# Mutating a minibinder against a Staphylococcus carbon-nitrogen hydrolase

The target is a nitrilase-related carbon-nitrogen hydrolase from Staphylococcus.

Target sequence: MNGIPSTQVICYDLRYPEVTRKSIMSGAQIVFVVAQWTTKNLHHWRALLQARAIENNCFVIACNSVGKVNHKNHHSNTYAGHSMIVTSDGKILIEAQAEEAILETKIDISAIEKQRNAVPTLNDL

Starting binder sequence: GLRSVSSLVEIEALLERFGSAAVTYPDDPDDPSILVKVRAAMPRERQIDALLEYFERRLRTLEDPEARRDLERFIERLRRRR

A model of the two together, with the target as the first chain:
Amino acid sequence: MNGIPSTQVICYDLRYPEVTRKSIMSGAQIVFVVAQWTTKNLHHWRALLQARAIENNCFVIACNSVGKVNHKNHHSNTYAGHSMIVTSDGKILIEAQAEEAILETKIDISAIEKQRNAVPTLNDL
Amino acid sequence: GLRSVSSLVEIEALLERFGSAAVTYPDDPDDPSILVKVRAAMPRERQIDALLEYFERRLRTLEDPEARRDLERFIERLRRRR
């Protein structure tokens, strides 16, 4: 049970597709993404998460910060929220908004093997 | 050849350090489902420091000049969030 192959992608590393691919080629079936992604780039957040799930046939479980934070240098950031769970075929199973929230759902990890057999992109190389 | 990349304990520790997510595995070993709980919250004070530590380490081993410049700009933005 505790041996479900998974990995993590931290914040900005989501922009580097090779970071995720390397872990997938080492056996990961689930990719956890943890980030402090800003509202300005919300459209990148959603697009990249779906792309990583589709191209690697993996579940993506993404946790993003919310809220506006004022920093000592008089700079502030507004974090996008939109934590989400993306299935191995790229569907957004559940997506939070920009507010504090708890997302809770069951996922069936056996769907990963089924999807990989139907669309064997990892075998094409 | 496929190998497990991380154990559950390692993943939960990392999620606690950088974010707020938890995973619960079923008691039944034949149940292929997992319960996923993701907590979307305001960032904790130490999470910026953890991100800086991670990406400064990443920069030391990154060789592509364009990727290095891009990551350096991100690190500078991250420092301003302290």

All structures here are modeled, and every effect on binding is a prediction that no experiment has tested.

Trial 1. R58->A, in helix 2 of the starting binder, is expected to hurt greatly. The arginine forms a salt bridge with target D13, and alanine has neither the charge nor the reach to replace it. The variant cannot be placed reliably on the target, so its contacts are unknown, but losing this charge pair is the likely cause. The starting design remains the current lead.

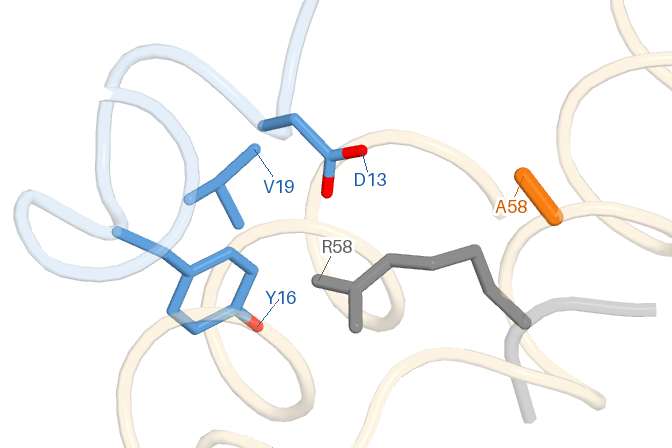
R58->A overlaid on the earlier pose, with the old side chain in gray, the new one in orange, and target D13, Y16 and V19 in blue. These views use one predicted model apiece and draw its polar contacts as dashes; the discussion ignores those that don't recur across predictions.

Trial 2. V5->D + L71->R is expected to hurt severely and is dropped. Binder V5, in a loop, only grazes target S6, while L71 in helix 3 lies at the edge of target Y12 and Y16. Both mutations put a charge where a hydrophobic side chain was, which might disturb the interface or the binder's own fold. No dependable complex emerges, and neither mutation can be blamed alone.

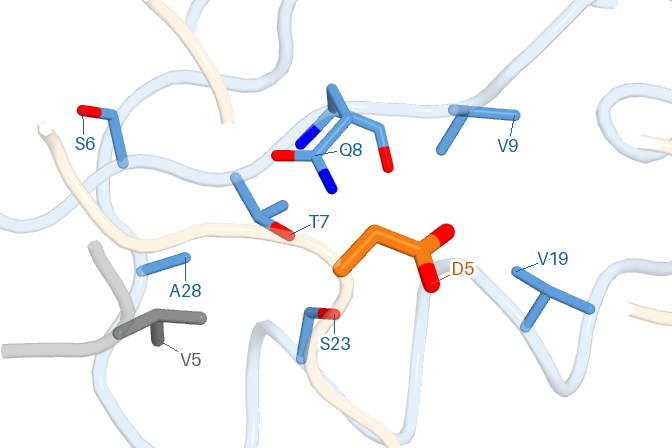
V5->D laid onto the earlier pose, with target S6, T7, Q8, V9, V19, S23 and A28.

Trial 3. With V38->E, in strand 2, the change is expected to hurt badly. In the current lead, the valine rests against target C63 while its backbone hydrogen bonds to that of target L103. The variant's placement is uncertain, but a reasonable inference is that a carboxylate is costly to bury in this largely nonpolar spot. Valine stays.

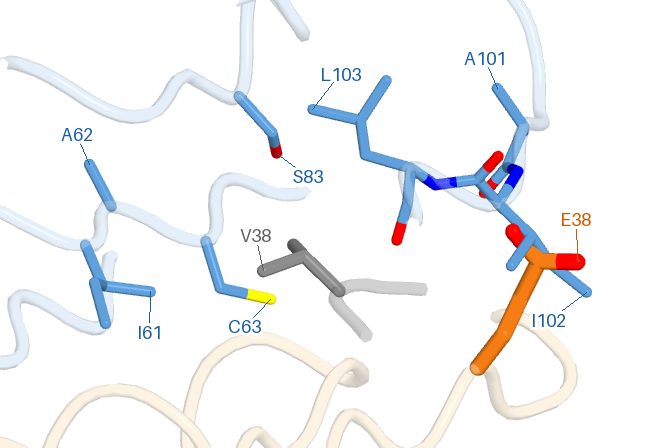
V38->E superimposed on the earlier pose, among target I61, A62, C63, S83 and A101 to L103.

Trial 4. The pair M42->Q + D70->F is expected to hurt. Binder loop position 42 shifts its contact from target G67 to V66. In helix 3, D70 hydrogen bonds to target Y12 and Y16, whereas phenylalanine, lacking a polar group, merely brushes them. Binder P26 also leaves target M1, and binder Y54 loses its packing against target D13. The missing hydrogen bonds are a plausible cause, although the trial does not separate the mutations. Neither is kept.

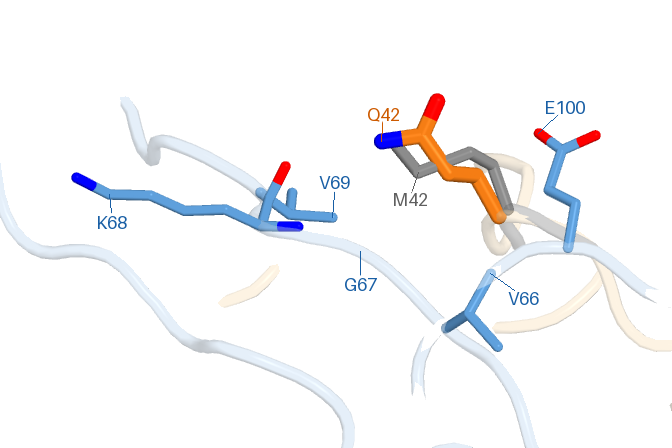
M42->Q beside target V66, G67, K68, V69 and E100.

Trial 5. R3->W + R81->M is expected to hurt, so the current lead is unchanged. The tryptophan, in a binder loop, skims target P5, S6, T7 and S23 without settling against them. In helix 3, methionine keeps the contacts with target H71 but gives up the arginine's packing against target N77 and its hydrogen bond to the target Q36 backbone. Elsewhere, binder L8 and L15 gain hydrophobic contacts while L2, P26 and Y54 lose some packing. Either mutation could be responsible for the net cost.

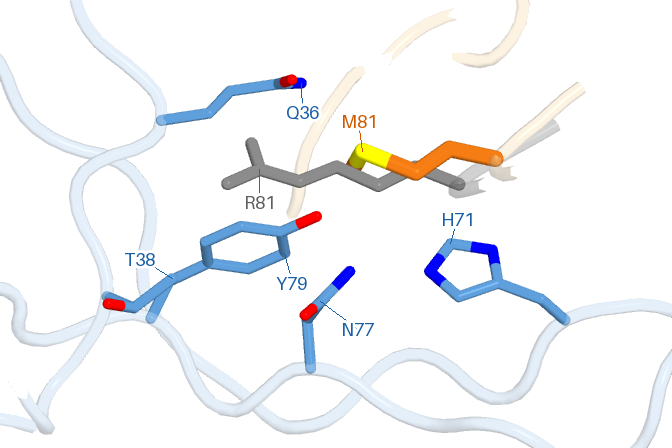
R81->M with target Q36, T38, H71, N77 and Y79.

Trial 6. M42->A + F74->Y is expected to help, and the variant becomes the current lead. Alanine gives up the binder loop's packing against target G67 and only lightly meets target V66 and E100. In helix 3, tyrosine lies against target Y12 just as phenylalanine does. Binder P26 loses target M1, and binder R81 loses its bond to the target Q36 backbone. These contacts do not explain the gain, which belongs to the pair jointly.

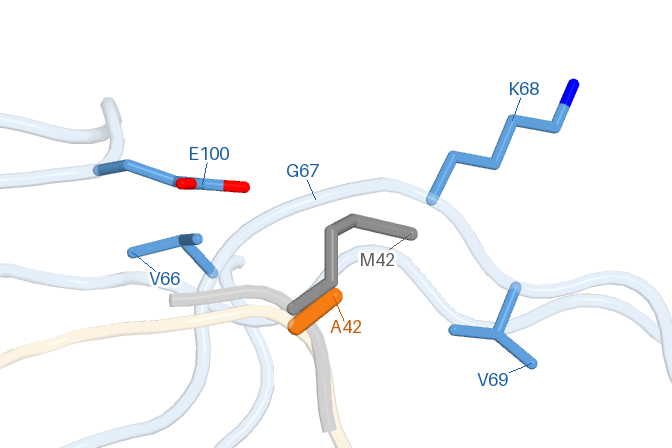
M42->A near target V66 to V69 and E100.

Trial 7. A40->W, in strand 2, is expected to hurt and is not carried forward. The large ring reaches target N64, V66, S83, A96, E100, A101 and L103, and the residue hydrogen bonds to the target E99 backbone. However, the backbone hydrogen bonds from binder position 40 to target A101 and from binder A41 to target V66 both disappear. Making room for the ring probably displaces the main chain, at a cost that the added packing does not repay.

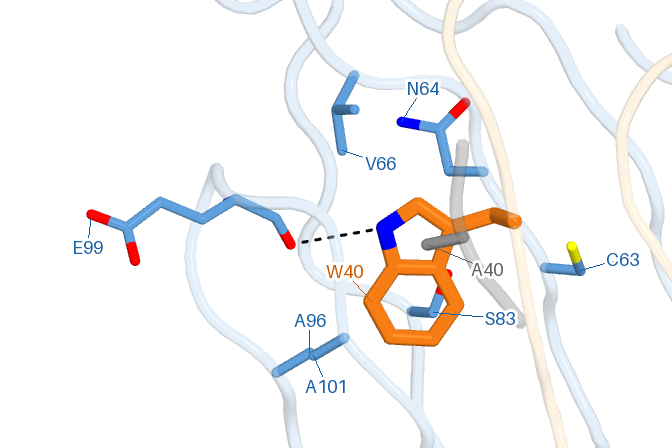
A40->W among target C63, N64, V66, S83, A96, E99 and A101.

Trial 8. The helix 2 mutation Y54->F is expected to hurt greatly. Tyrosine sits against target I10 and D13 and hydrogen bonds to D13, while phenylalanine retains only the I10 contact. Binder D70 also loses its hydrogen bond to target Y16. Because the two side chains differ only by a hydroxyl, the result suggests that this group's bond to D13 is an important anchor. Tyrosine is retained.

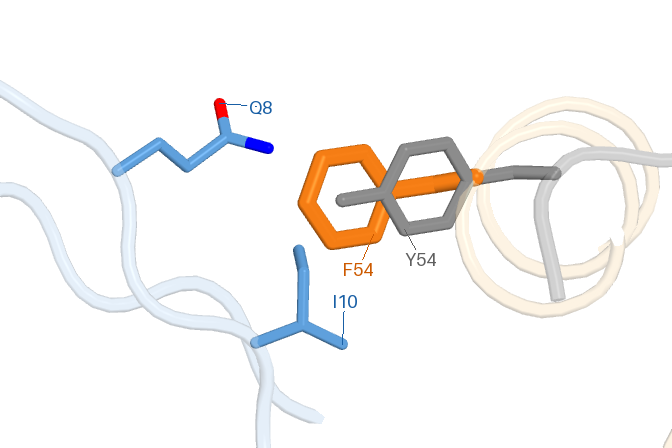
Y54->F with target Q8 and I10, the old binder laid onto the new pose.

Trial 9. Together, A42->G + Y54->T are expected to hurt severely, and both are discarded. Modeling gives no trustworthy arrangement of the complex. Threonine has a hydroxyl but is probably too short to reach target D13 or cover target I10 as tyrosine does. Glycine may also loosen the binder loop near target V66, although trial 8 shows that a change at position 54 can be very costly by itself.

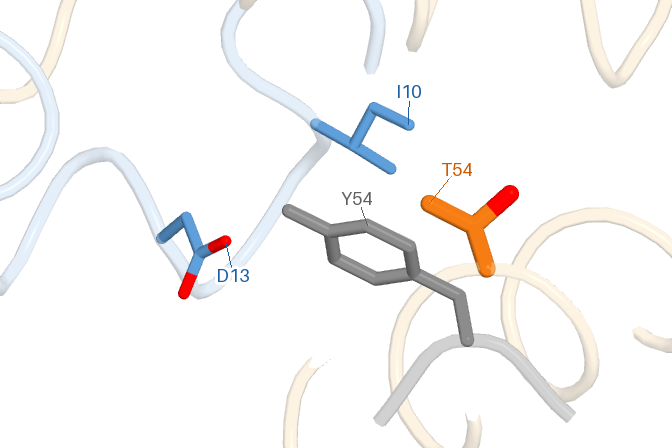
Y54->T placed on the earlier pose, next to target I10 and D13.

Trial 10. S20->Q + F55->W is expected to hurt by a wide margin. In the current lead, loop residue S20 makes only glancing contact with target C63, whereas F55 in helix 2 nestles against target I10, C11, Y12 and D13. Tryptophan may be too large for that site, but the variant's binding mode is unresolved and the longer glutamine could also interfere. The current lead stands.

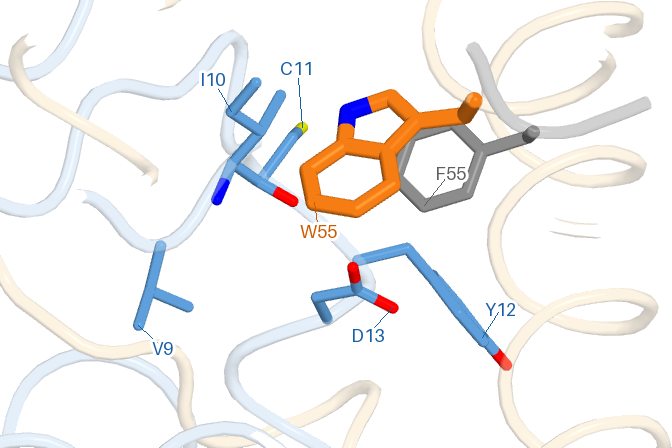
F55->W overlaid on the earlier pose, along target V9 to D13.

Trial 11. A42->K, in the loop after strand 2, is expected to help. Where alanine scarcely reaches target V66, lysine lies against it, although binder R39 loses its contact with target I102. The hydrocarbon part of lysine may supply useful packing while its charged tip stays in water. Glutamine also reaches V66 in trial 4, but the accompanying mutation obscures its effect. K42 joins Y74 in the current lead.

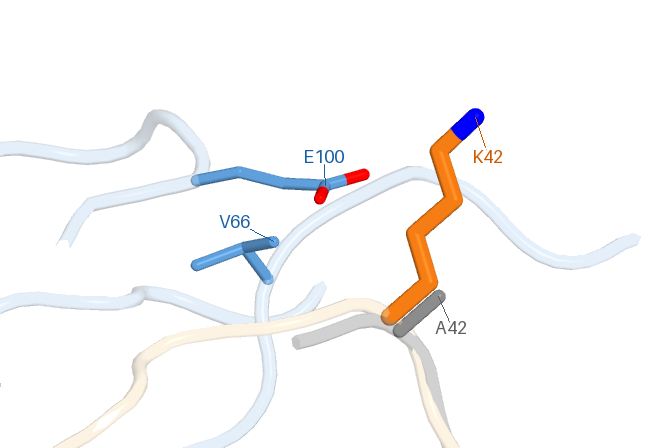
A42->K with target V66 and E100.

Trial 12. A41->G + R81->Y is expected to make little difference. Glycine preserves the binder loop's backbone hydrogen bond to target V66, which needs no side chain. In helix 3, tyrosine maintains the contacts with target H71 and N77, reaches H75 and adds a hydrogen bond to N77. Elsewhere, some packing is gained, and target Q36 trades a hydrogen bond with binder Q47 for one with the binder F18 backbone. The extra contacts bring no clear predicted benefit, and the pair is not adopted.

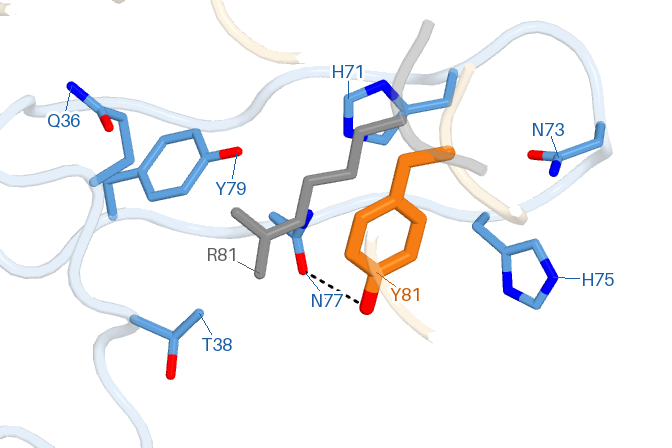
R81->Y amid target Q36, T38, H71, N73, H75, N77 and Y79.

Trial 13. A40->S + A41->R, where strand 2 runs into a loop, is expected to leave binding about the same. The backbone hydrogen bonds to target A101 and V66 both survive, and binder R39 regains target I102. Unlike the tryptophan of trial 7, serine is apparently small enough to leave the main chain in place. The current lead keeps both alanines.

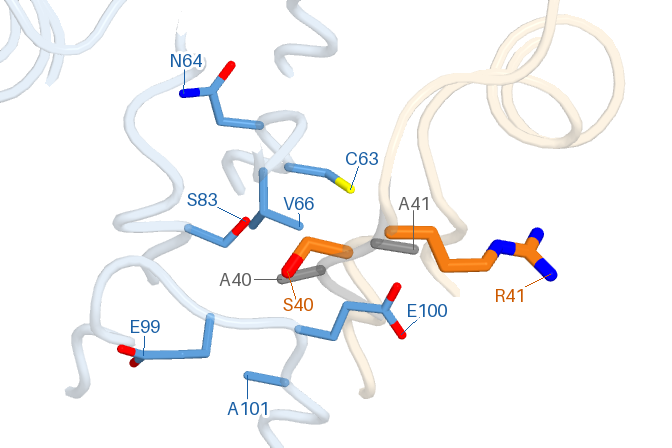
A40->S + A41->R beside target C63, N64, V66, S83 and E99 to A101.

Trial 14. The loop mutation D31->P is expected to help and enters the current lead. Neither residue touches the target consistently, so the effect is probably indirect. Proline restricts the backbone and may steady the turn into strand 2. Farther away, binder L8 meets target F32, the binder F18 backbone bonds to target Q36, and binder K42 bonds to the target K68 backbone. Against these gains, binder Y25 loses target I4 and binder Q47 loses a hydrogen bond to target Q36.

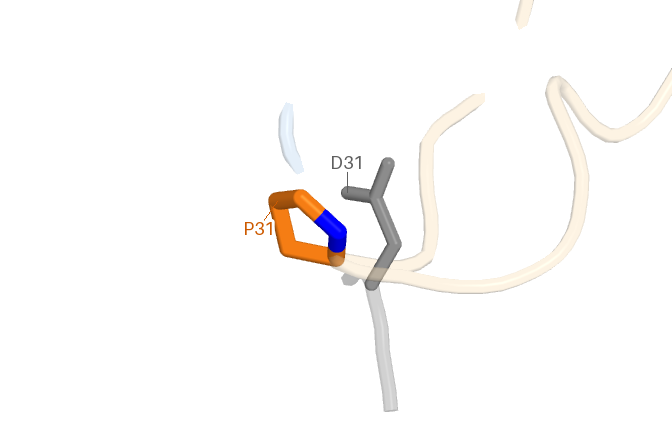
D31->P, with no target residue near enough to be drawn.

Trial 15. S33->I, in strand 2, is expected neither to help nor to hurt appreciably. Serine only skirts target K106 to I109, whereas isoleucine presses against K106 and D108. Meanwhile, binder I34 loses its packing with target I109, and binder L8 with target F32. The gains and losses may simply cancel, and serine remains.

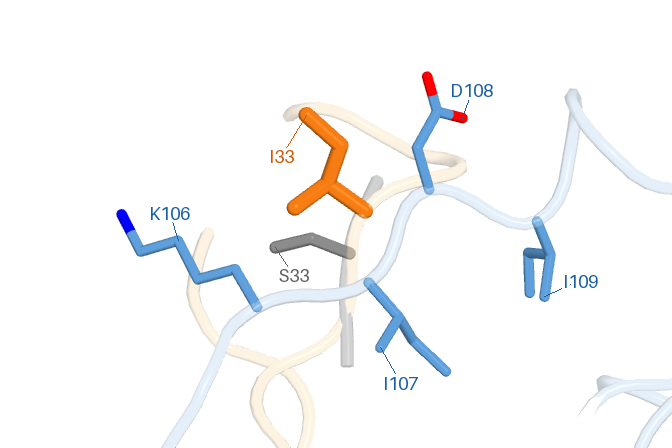
S33->I along target K106, I107, D108 and I109.

Trial 16. For V38->I, also in strand 2, essentially no change in binding is expected. Isoleucine keeps the contact with target C63 and the backbone bond to target L103, and it extends to target I61. Taken with trial 3, this suggests that the site accepts a branched hydrophobic residue but gains little from a slightly larger one. The current lead keeps valine.

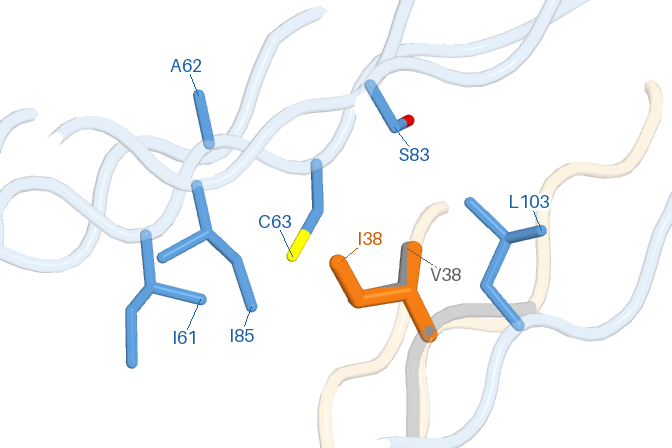
V38->I among target I61, A62, C63, S83, I85 and L103.

The best design overall is that of trial 14. It differs from the start by D31->P + M42->K + F74->Y, which together are expected to help greatly, and its interface is modeled with confidence.

Final binder sequence: GLRSVSSLVEIEALLERFGSAAVTYPDDPDPPSILVKVRAAKPRERQIDALLEYFERRLRTLEDPEARRDLERYIERLRRRR

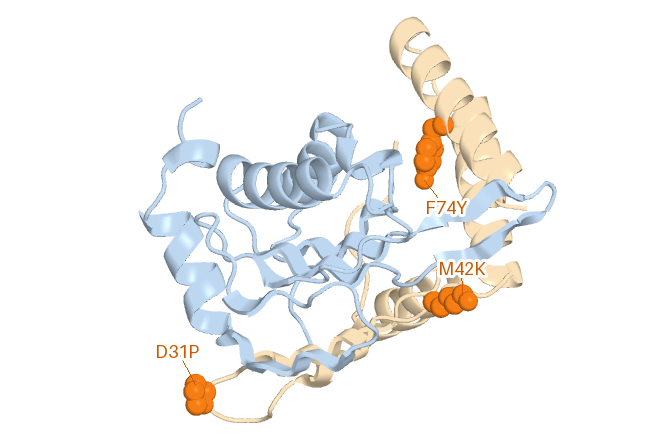
The whole final complex, with the target in pale blue, the binder in pale orange, and the side chains that differ from the start as orange spheres.

The predictions favor a binder that meets target D13 with both a long positive side chain, R58, and an aromatic hydroxyl, Y54. Removing either is expected to hurt greatly. Nearby, binder F55 and Y74 lay their rings against target Y12, and binder D70 hydrogen bonds to target Y12 and Y16, although the evidence for these three choices comes only from paired mutations.

The modeled interface also rests on backbone pairing between binder strand 2 and the target stretch from A101 to I107. Here the predictions favor valine or isoleucine at binder position 38 and a small residue, alanine or serine, at 40. In the flanking binder loops they favor proline at 31 and lysine at 42, while position 41 appears tolerant. Binder position 81 seems to accept arginine or tyrosine against target H71 and N77. The hydrophobic face of helix 1 covers target I10, F32 and V34, but no trial tests it.

The changes to avoid, on these predictions, are removing a partner of target D13, placing a negative charge at binder position 38, and adding bulk at binder position 40 at the expense of backbone hydrogen bonds.